The binder was directed at an exposed patch of a DUF2147 domain-containing protein from Bacteroidales, where the edges of neighboring strands meet a loop that carries a prominent aromatic side chain. The patch is mixed in character: the loop and part of one strand are greasy, while basic side chains lie close by. A binder here therefore has to bury nonpolar surface and answer positive charge at the same time.

The target chain, which may be one domain of a longer protein, read: MSYPLVGLNKIYVFFVFTLCSVSTMAQSYLGVWEQINNDGQKGALVRIEKSSRANTYVGTIIHVFRYPQDILCTHCKGELHNKPVVGMQFMYDMEYKKGELVNGKIIDVKTGKTYYTKLSYNKQDDALLMRASVDASGFIGETQVWKRYK

The binder, a minibinder of 86 residues, began as: MSPKLFAQLVQKAKDPKLKVEVYLYMERDKDDPSKLNITAIVKITYEDGTIEYKKADADSDGIKTEKEAYDKKDEIAKLALKFFDL

Here is the predicted structure of the unmutated complex.
């Protein structure tokens, strides 16, 4: 045997360290957030959670404040057309990278249009900055400040 | 310091019945003077004469100088229309 591969003990230690680091940093984004409309009023509660895919995060609408809870997404495309807004995974494909959730998509359920999305976390305010943009780099768009809900 | 208007651009919308104008403003970020905040105000005039205003912004990390803002004014306006599906 010329050169052995990394032993089980080394692989185990590396695996544990990597999992702890990723879980700790991404945990700040997890939970329920209050989404604020352009008029300054609450629009929805959004749950952000880890998906079944590695390093992938999703956002689900769990409550709407200014509409009946059975409101449908009439302008959504494809399989989401006329589906309930509450329970919809309207944010998807977000990846944790360098302290941010990047490369995601977000659906505007009022228009059915999909935007690129990037999230950052303001630790001082315990607030989530949600950037929706027309371009993948985030250049032109709108940023909302979401407050943590319990 | 008030935001400075640096461009007023008439745009061609997908719907030819709409009049669309983009007003671009710049202002130094209060917390980081190396950043330049760019705001796009989109004014939509409908066929019946009613007016709607929409607001978008450019990510301040991407534009640092007034020259960069002026050089990108047409790009910013086009992307603002695309953002609102106009």
């Amino acid at each position: 045997m010329s050169y052995p591969l990394v032993g089980l003990n080394k692989i185990y230690v590396f695996f544990v360290f990597t999992l702890c680091s990723v879980s700790t940093m991404a945990q700040s984004y997890l939970g329920v957030w209050e989404q604020i409309n352009n008029d300054g009023q609450k629009g929805a509660l959004v749950r952000i959670e880890k998906s079944s895919r590695a390093n992938t995060y999703v956002g689900t609408i769990i409550h709407v404040f200014r509409y009946p809870q059975d409101i449908l997404c009439t302008h959504c495309k494809g399989e989401l057309h006329n589906k309930p807004v509450v329970g919809m995974q309207f944010m998807y494909d977000m990846e944790y990278k360098k302290g941010e959730l990047v490369n995601g998509k977000i659906i505007d359920v009022k228009t059915g249009k999909t935007y690129y999305t990037k999230l950052s976390y303001n630790k001082q305010d315990d607030a989530l900055l949600m950037r929706a943009s027309v371009d993948a780099s985030g250049f032109i768009g709108e940023t909302q400040v979401w407050k943590r809900y319990k | 310091m008030s935001p400075k208007l640096f461009a007023q651009l008439v745009q061609k919308a997908k719907d030819p019945k709409l009049k669309v104008e983009v007003y671009l403003y710049m202002e130094r970020d209060k917390d980081d003077p190396s950043k330049l905040n760019i705001t796009a105000i989109v004014k939509i005039t409908y066929e019946d004469g009613t007016i709607e205003y929409k607001k978008a912004d450019a990510d301040s990390d991407g534009i640092k100088t007034e020259k960069e803002a002026y050089d990108k004014k047409d790009e910013i306006a086009k992307l603002a229309l695309k953002f609102f599906d106009l």

On the target, the strand residues at the site were Lys113, Tyr115, Arg131, Ala132, Ser133, Ile140, Gly141, Glu142 and Thr143, and the loop residues were Val134, Ser137, Gly138 and Phe139. The binder met them with two elements. Its fourth strand and the loop after it supplied Asp57, Ala58, Asp59 and Ile63. Asp57 paired with target Arg131 through a salt bridge and with Gly141 backbone to backbone, while the other three lay against Phe139. Its first helix supplied Ile76, Leu79, Lys82 and Phe83, which covered the nonpolar ground from Val134 to Ile140, with Phe83 reaching Tyr115. All structures and all outcomes described here were computed, none was measured, and whether any of these designs binds in reality is unknown. Each candidate was compared with the reference, meaning the best design up to that point, which at first was the starting design.

The first candidate carried D59Y, in the loop after the binder's fourth strand. It scored far below the reference, which was kept. Asp59 had paired with target Phe139 backbone to backbone and rested against its ring. With Tyr59 the model no longer placed the complex with confidence, so no new contacts could be read. A likely reason is that the bulky aromatic side chain was too large for a place that had held a small acid.

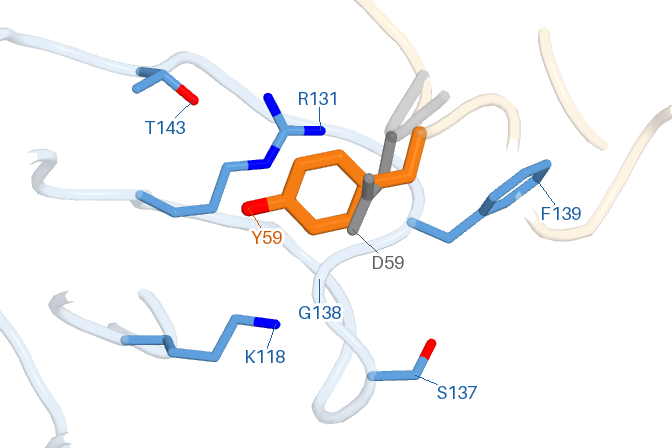
Close-up of D59Y, with the old side chain in gray, the new one in orange, and target residues including Phe139, Ser137 and Lys118 in blue. In every panel, a dashed line is a polar contact in that particular model; the text counts only contacts that most of the models share.

The next candidate carried A58S, on the binder's fourth strand. It was computed to be level with the reference, which stayed in place. Ala58 had lain against target Phe139, and Ser58 did the same. Elsewhere, the binder's Asp59 picked up a salt bridge with target Lys118, yet this brought no predicted advantage. Serine is nearly as small as alanine, which probably explains why the exchange was tolerated.

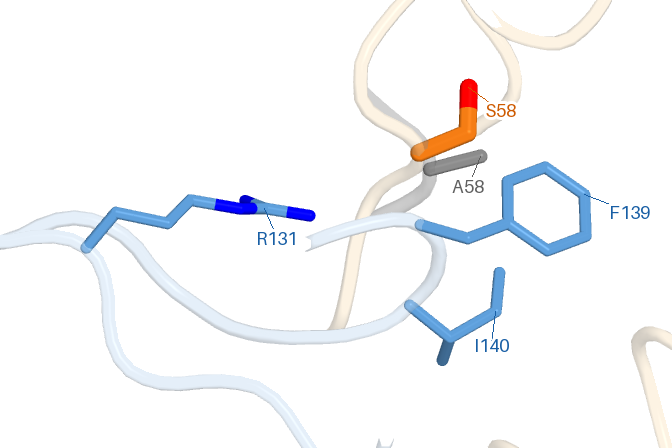
Close-up of A58S beside target residues Arg131, Phe139 and Ile140.

D57F followed, one position earlier on the same strand. The predicted loss was large, and the reference was unchanged. Asp57 had held target Arg131 by a salt bridge and a backbone hydrogen bond, and had paired with Gly141 along the strand. No trustworthy pose was returned for Phe57. Phenylalanine has no charge to offer an arginine, which plausibly accounts for at least part of the loss.

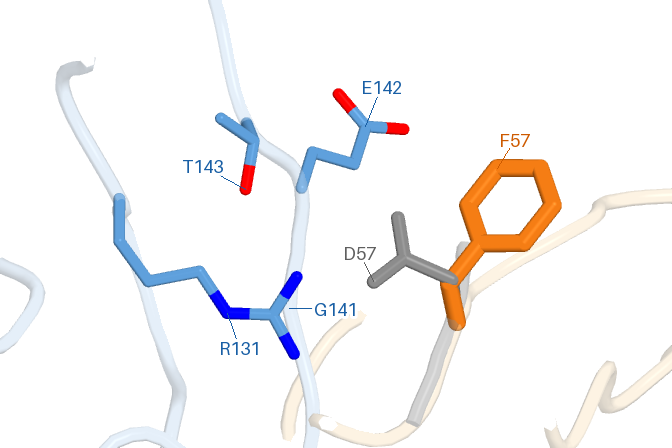
Close-up of D57F beside target residues Arg131, Gly141, Glu142 and Thr143.

Attention then moved to the binder's first helix with L79I. This candidate was inferior by the score, and by a wide margin, so the reference stood. Leu79 had covered target Val134, Phe139 and Ile140, whereas the position of Ile79 could not be modelled reliably. The two side chains are equally greasy and equal in size, differing only in where they branch. The contacts themselves do not explain so large a drop.

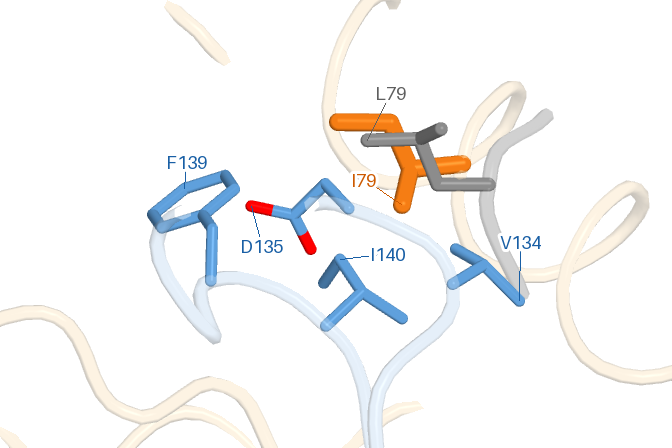
Close-up of L79I beside target residues Val134, Phe139 and Ile140.

Two substitutions came together in the next candidate, M26Q + I63V. It outperformed the reference in silico and replaced it, so both changes were carried forward. Residue 26, on the binder's second strand, had no lasting contact with the target before or after. Residue 63, in the loop after strand 4, touched target Phe139 both as isoleucine and as the slightly smaller valine. The contacts do not account for the gain, and the pair was not separated, so neither change can be credited.

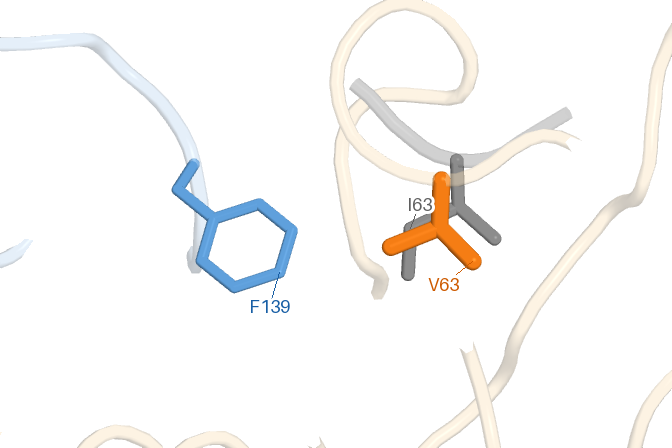
Close-up of I63V, one of the two substitutions, beside target residue Phe139.

The following candidate, D57E + A58L, changed two neighbors on the fourth strand. It scored far below the reference, which was retained. Asp57 had engaged target Arg131 and Gly141, and Ala58 had rested on Phe139; neither replacement could be placed with confidence. Both new side chains are larger than the old ones, so crowding is a reasonable suspicion, but this candidate alone could not show which change did the harm.

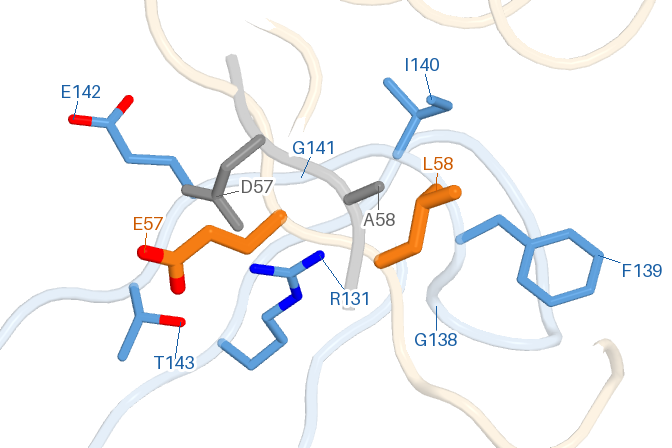
Close-up of D57E + A58L beside target residues including Arg131, Phe139 and Gly141.

D57E was then tested by itself. It was again computed to be strongly unfavorable, and the reference did not change. Glutamate keeps the negative charge that Asp57 had presented to target Arg131, yet the predicted complex lost its definition. Charge alone was therefore not enough: the extra length of glutamate probably did not suit this position. The result also showed that D57E was sufficient for a large loss without A58L, whose own effect remained open.

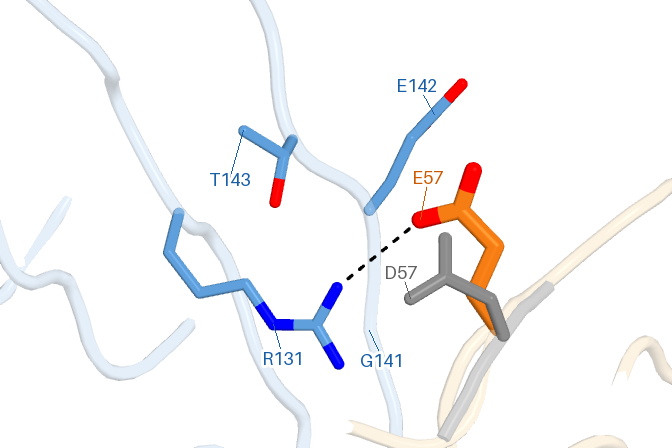
Close-up of D57E beside target residues Arg131, Gly141, Glu142 and Thr143.

A56V, at the binder's fourth strand, was the next substitution. It brought a predicted gain and became part of the reference. Ala56 had made only slight contact with target Ile140 and Gly141, while Val56 lay firmly against both. The likely reason is simple: a somewhat larger nonpolar side chain covered more of a nonpolar stretch.

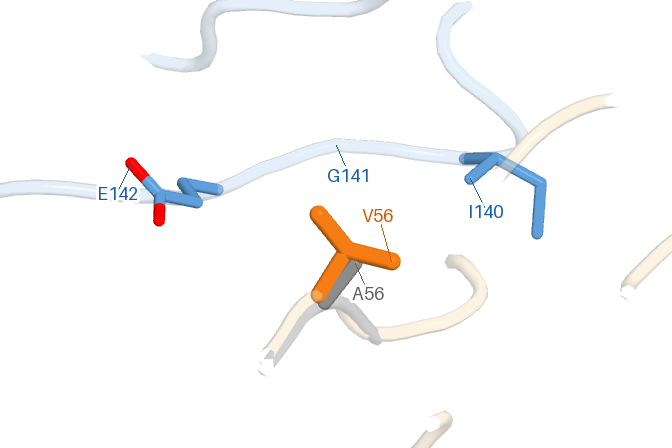
Close-up of A56V beside target residues Ile140, Gly141 and Glu142.

The candidate with D85Q altered the loop at the binder's C-terminal end. It underperformed badly in silico, and the reference was kept. Asp85 had only grazed target Lys113, and Gln85 touched that lysine more fully, so closer contact did not translate into a better prediction. One inference is that the negative charge facing a positive lysine mattered more than the added contact, since glutamine is neutral.

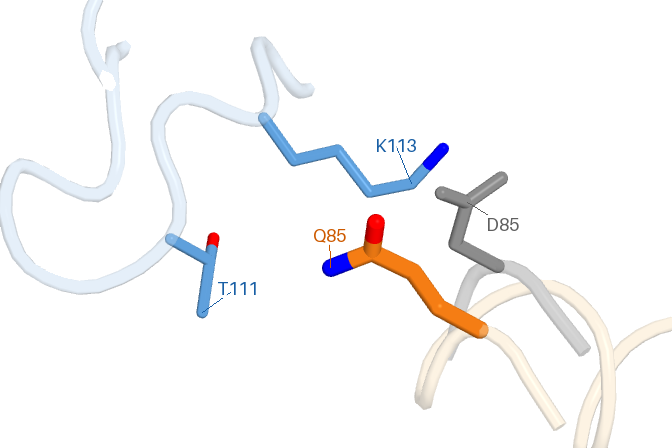
Close-up of D85Q beside target residues Thr111 and Lys113.

With F83I the helix was changed near its end. The score fell far below that of the reference, which went on unaltered. Phe83 had been among the most connected residues of the binder, resting on target Tyr115, Ser133, Val134, Gly141 and Glu142, with a backbone hydrogen bond to Tyr115. No dependable pose was obtained with Ile83. Isoleucine is greasy too, but it is smaller and lacks an aromatic ring, and so probably could not cover the same area.

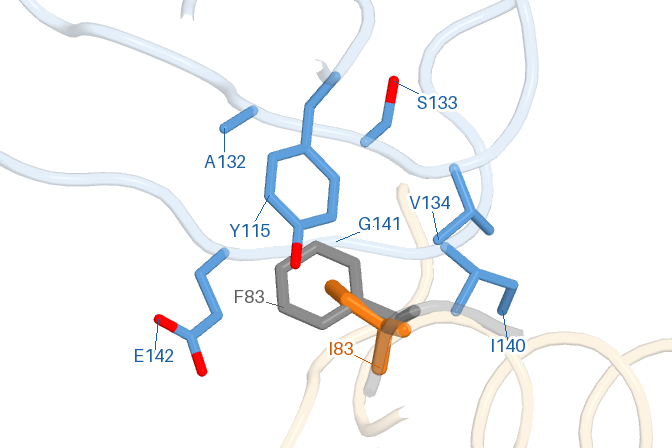
Close-up of F83I beside target residues including Tyr115, Val134 and Glu142.

A80L, also on the first helix, came next. It was inferior by the score to a large degree, and the reference stayed as it was. Ala80 had just reached target Ile140. Leucine might have been expected to bury more of that side chain, but the model lost confidence in the arrangement. The helix probably lay too near the target here to admit a larger residue.

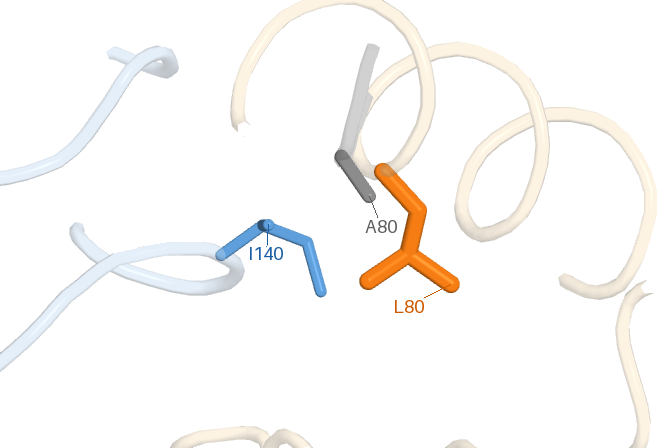
Close-up of A80L beside target residue Ile140.

D57N + L79V combined a strand change with a helix change. The predicted loss was large, and neither substitution was kept. In the reference, Asp57 still bridged to target Arg131, and Leu79 covered Val134 and Ile140. Neither new residue had a reliable position. Asparagine matches aspartate closely in size but is uncharged, and valine is smaller than leucine; either loss could have contributed, and the candidate did not tell them apart.

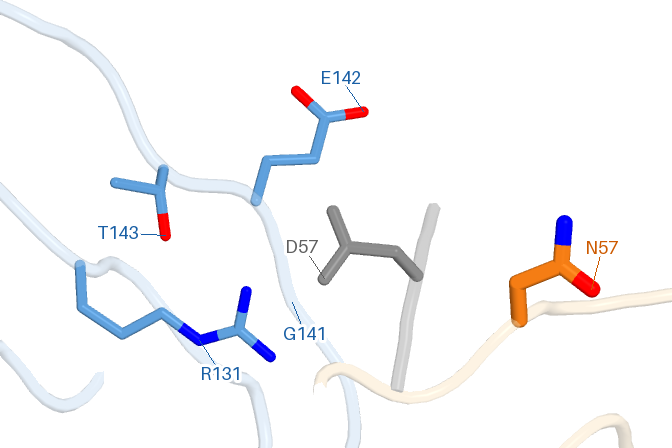
Close-up of D57N, one of the two substitutions, beside target residues Arg131, Gly141, Glu142 and Thr143.

V56P + K72Y revisited the valine on strand 4 and added a change on the helix. This candidate fell far short of the reference by the score, and Val56 and Lys72 remained. Val56 had rested on target Ile140 and Gly141, and Lys72 had brushed Phe139. Afterward neither residue could be located with confidence. Proline fits poorly within a strand, which offers a plausible cause, although a contribution from K72Y cannot be excluded.

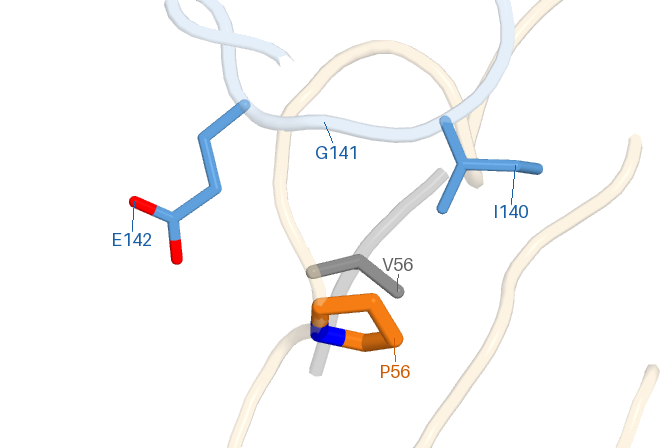
Close-up of V56P, laid onto the reference's pose, beside target residues Ile140, Gly141 and Glu142.

D57F + A80G brought phenylalanine back to position 57, now with glycine at position 80 of the helix. It was computed to be far less favorable than the reference, which was not changed. The contacts of Asp57 with target Arg131 and Gly141, and the light touch of Ala80 on Ile140, could not be traced in a confident model. D57F had already been costly by itself in an earlier background, so it may well explain the drop; what A80G did is unknown.

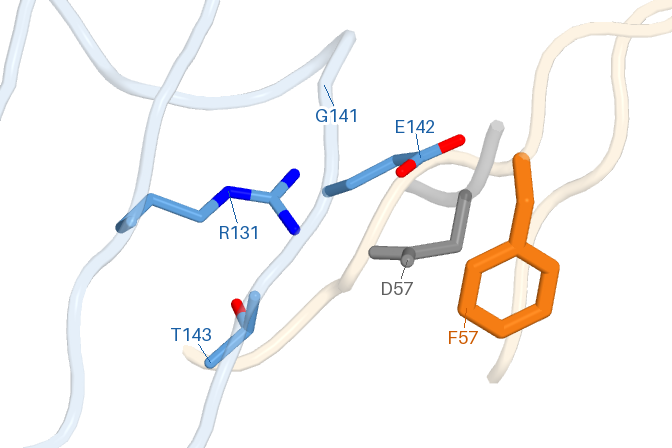
Close-up of D57F, one of the two substitutions, beside target residues Arg131, Gly141, Glu142 and Thr143.

E75R reversed a charge on the binder's first helix. It ranked far below the reference in the predictions and was not adopted. Glu75 had lightly touched target Phe139, and Arg75 did likewise, so the local contact was unchanged. The visible difference lay elsewhere, in the lost salt bridge between the binder's Asp57 and target Arg131. Adding positive charge to a binder that faces a basic patch was probably unhelpful.

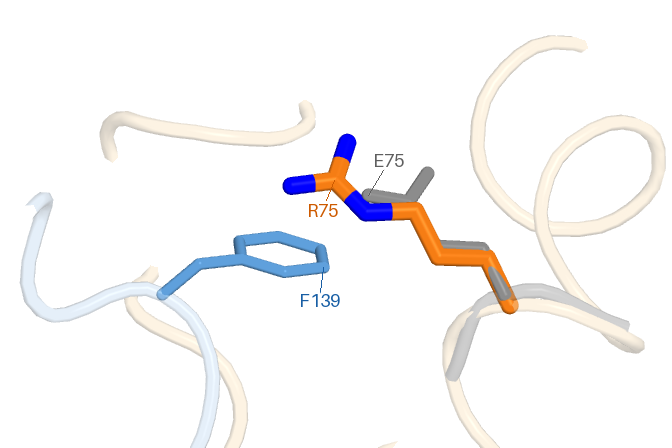
Close-up of E75R beside target residue Phe139.

The next candidate joined K72D on the helix to D85H in the terminal loop. It scored below the reference, a plain loss though not among the largest, and the reference was retained. Asp72 gave up the faint contact that Lys72 had made with target Phe139. His85 touched Lys113 more fully than Asp85 had, but the backbone hydrogen bond from the binder's Lys82 to that same lysine disappeared. Removing the acid near Lys113 may have hurt, as in D85Q, but the share of each change is unresolved.

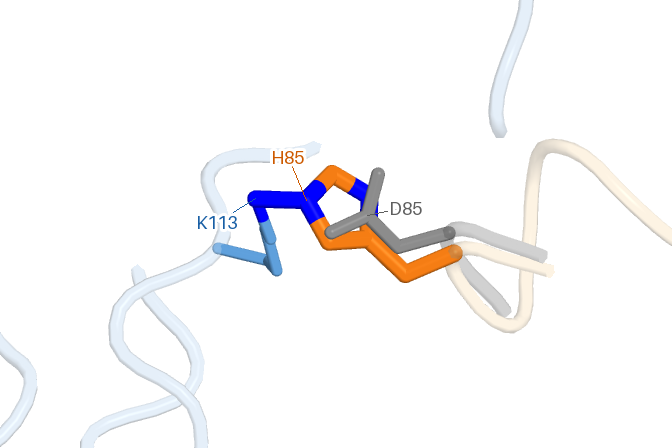
Close-up of D85H, one of the two substitutions, beside target residue Lys113.

D59S + I76H changed the loop and the helix, both in contact with target Phe139. The pair was strongly unfavorable by computation, and the reference held. Asp59 had paired with the backbone of Phe139, and Ile76 had covered Phe139 and Ile140. The model gave no firm placement for Ser59 or His76. Histidine is more polar than isoleucine and so probably suited this greasy ground less well, but the loss of the acid at position 59 could equally have mattered.

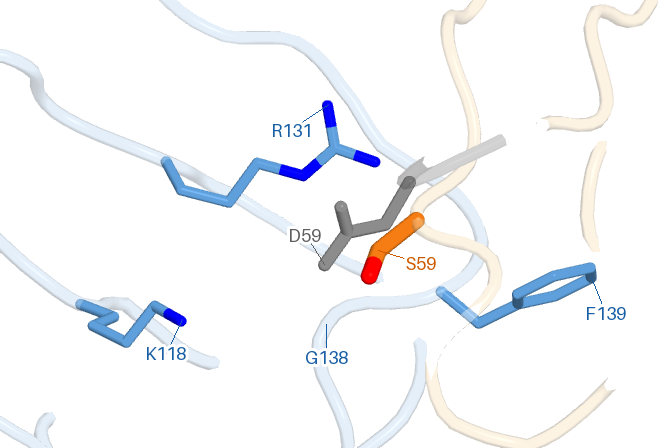
Close-up of D59S, one of the two substitutions, beside target residues including Phe139, Lys118 and Arg131.

L79I was then tried again, this time in the improved reference. The outcome was the same as before, a large predicted loss, and Leu79 was kept. Leu79 had been lying on target Val134 and Ile140, and the pose with Ile79 was once more unreliable. The repeat suggests that the preference for leucine did not depend on the earlier background, though the contacts still give no reason for it.

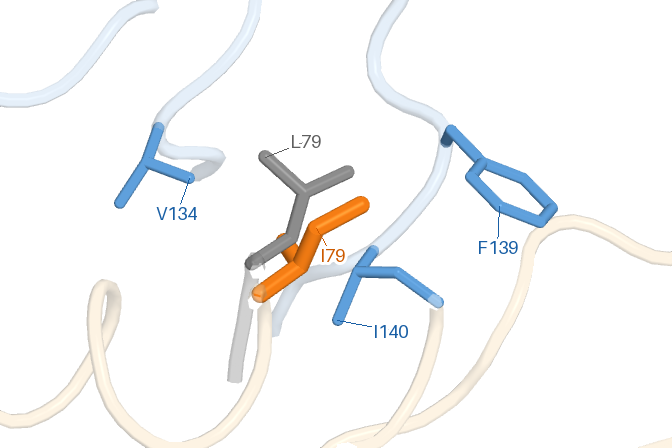
Close-up of L79I in the later reference, beside target residues Val134, Phe139 and Ile140.

G62H placed a side chain in the loop after strand 4, where glycine had none. The candidate was superior by the score and took over as the reference. Gly62 had barely met target Phe139. His62 rested on Phe139 and Ser137, and its side chain formed hydrogen bonds with Ser137, one of them to the backbone. The binder's Glu75 and Leu79 also came to lie against Phe139. Histidine is both polar and aromatic, which probably suited a serine beside a phenylalanine.

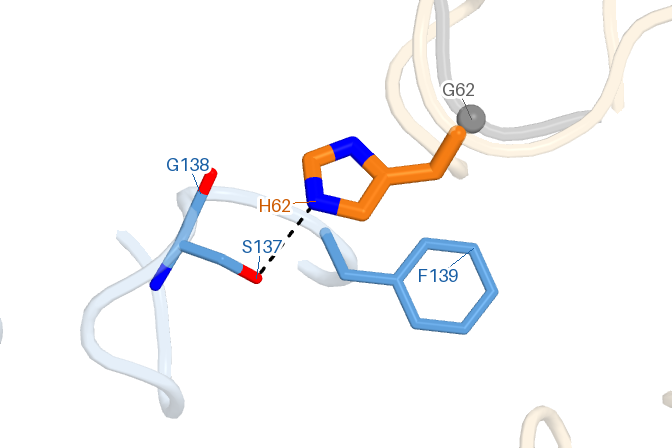
Close-up of G62H beside target residues Ser137, Gly138 and Phe139.

This last reference was the best design overall, and was predicted to be far better than the starting one. It combined M26Q, A56V, G62H and I63V, and its interface was modelled with confidence: MSPKLFAQLVQKAKDPKLKVEVYLYQERDKDDPSKLNITAIVKITYEDGTIEYKKVDADSDHVKTEKEAYDKKDEIAKLALKFFDL

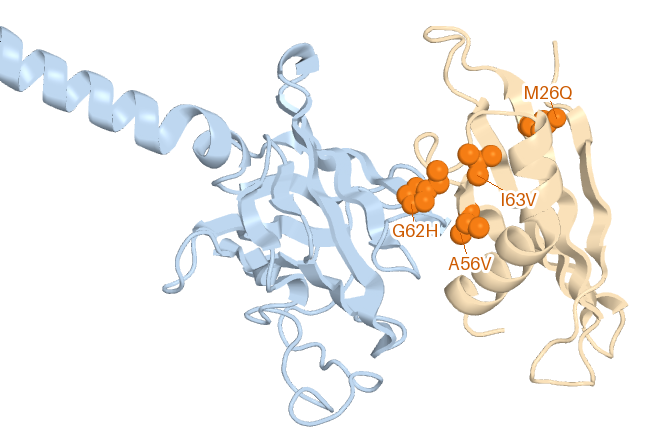
The whole final complex, with the target in pale blue, the binder in pale orange, and the side chains changed from the start (M26Q, A56V, G62H and I63V) as orange spheres.

Taken together, the predictions favor a binder that meets this target with a strand and a helix closing around Phe139. On the strand, position 57 called for aspartate: the longer acid and phenylalanine each failed alone, and asparagine failed in company with another change. Position 56 favored a modest nonpolar side chain against Ile140 and Gly141, whereas proline there came with a large loss, in a pair. Position 58 accepted alanine or serine, both small. In the loop, aspartate at 59 was the safest choice, since tyrosine failed alone and serine failed in a pair; histidine at 62 was favored for reaching Ser137 and Phe139; and valine at 63 was compatible with a gain that it shared with M26Q.

On the helix, the predictions favored leucine at 79, phenylalanine at 83 and a small alanine at 80, with isoleucine at 76 changed only in a losing pair. Acidic residues at 75 and 85 were also preferred, in keeping with the basic character of the target nearby. What to avoid follows from this: extra bulk at 59 or 80, loss of the aromatic ring at 83, and added positive charge at 75. More contact was not in itself a reliable guide, as position 85 showed. These remain computed preferences, and only experiment could show whether they hold for real binding.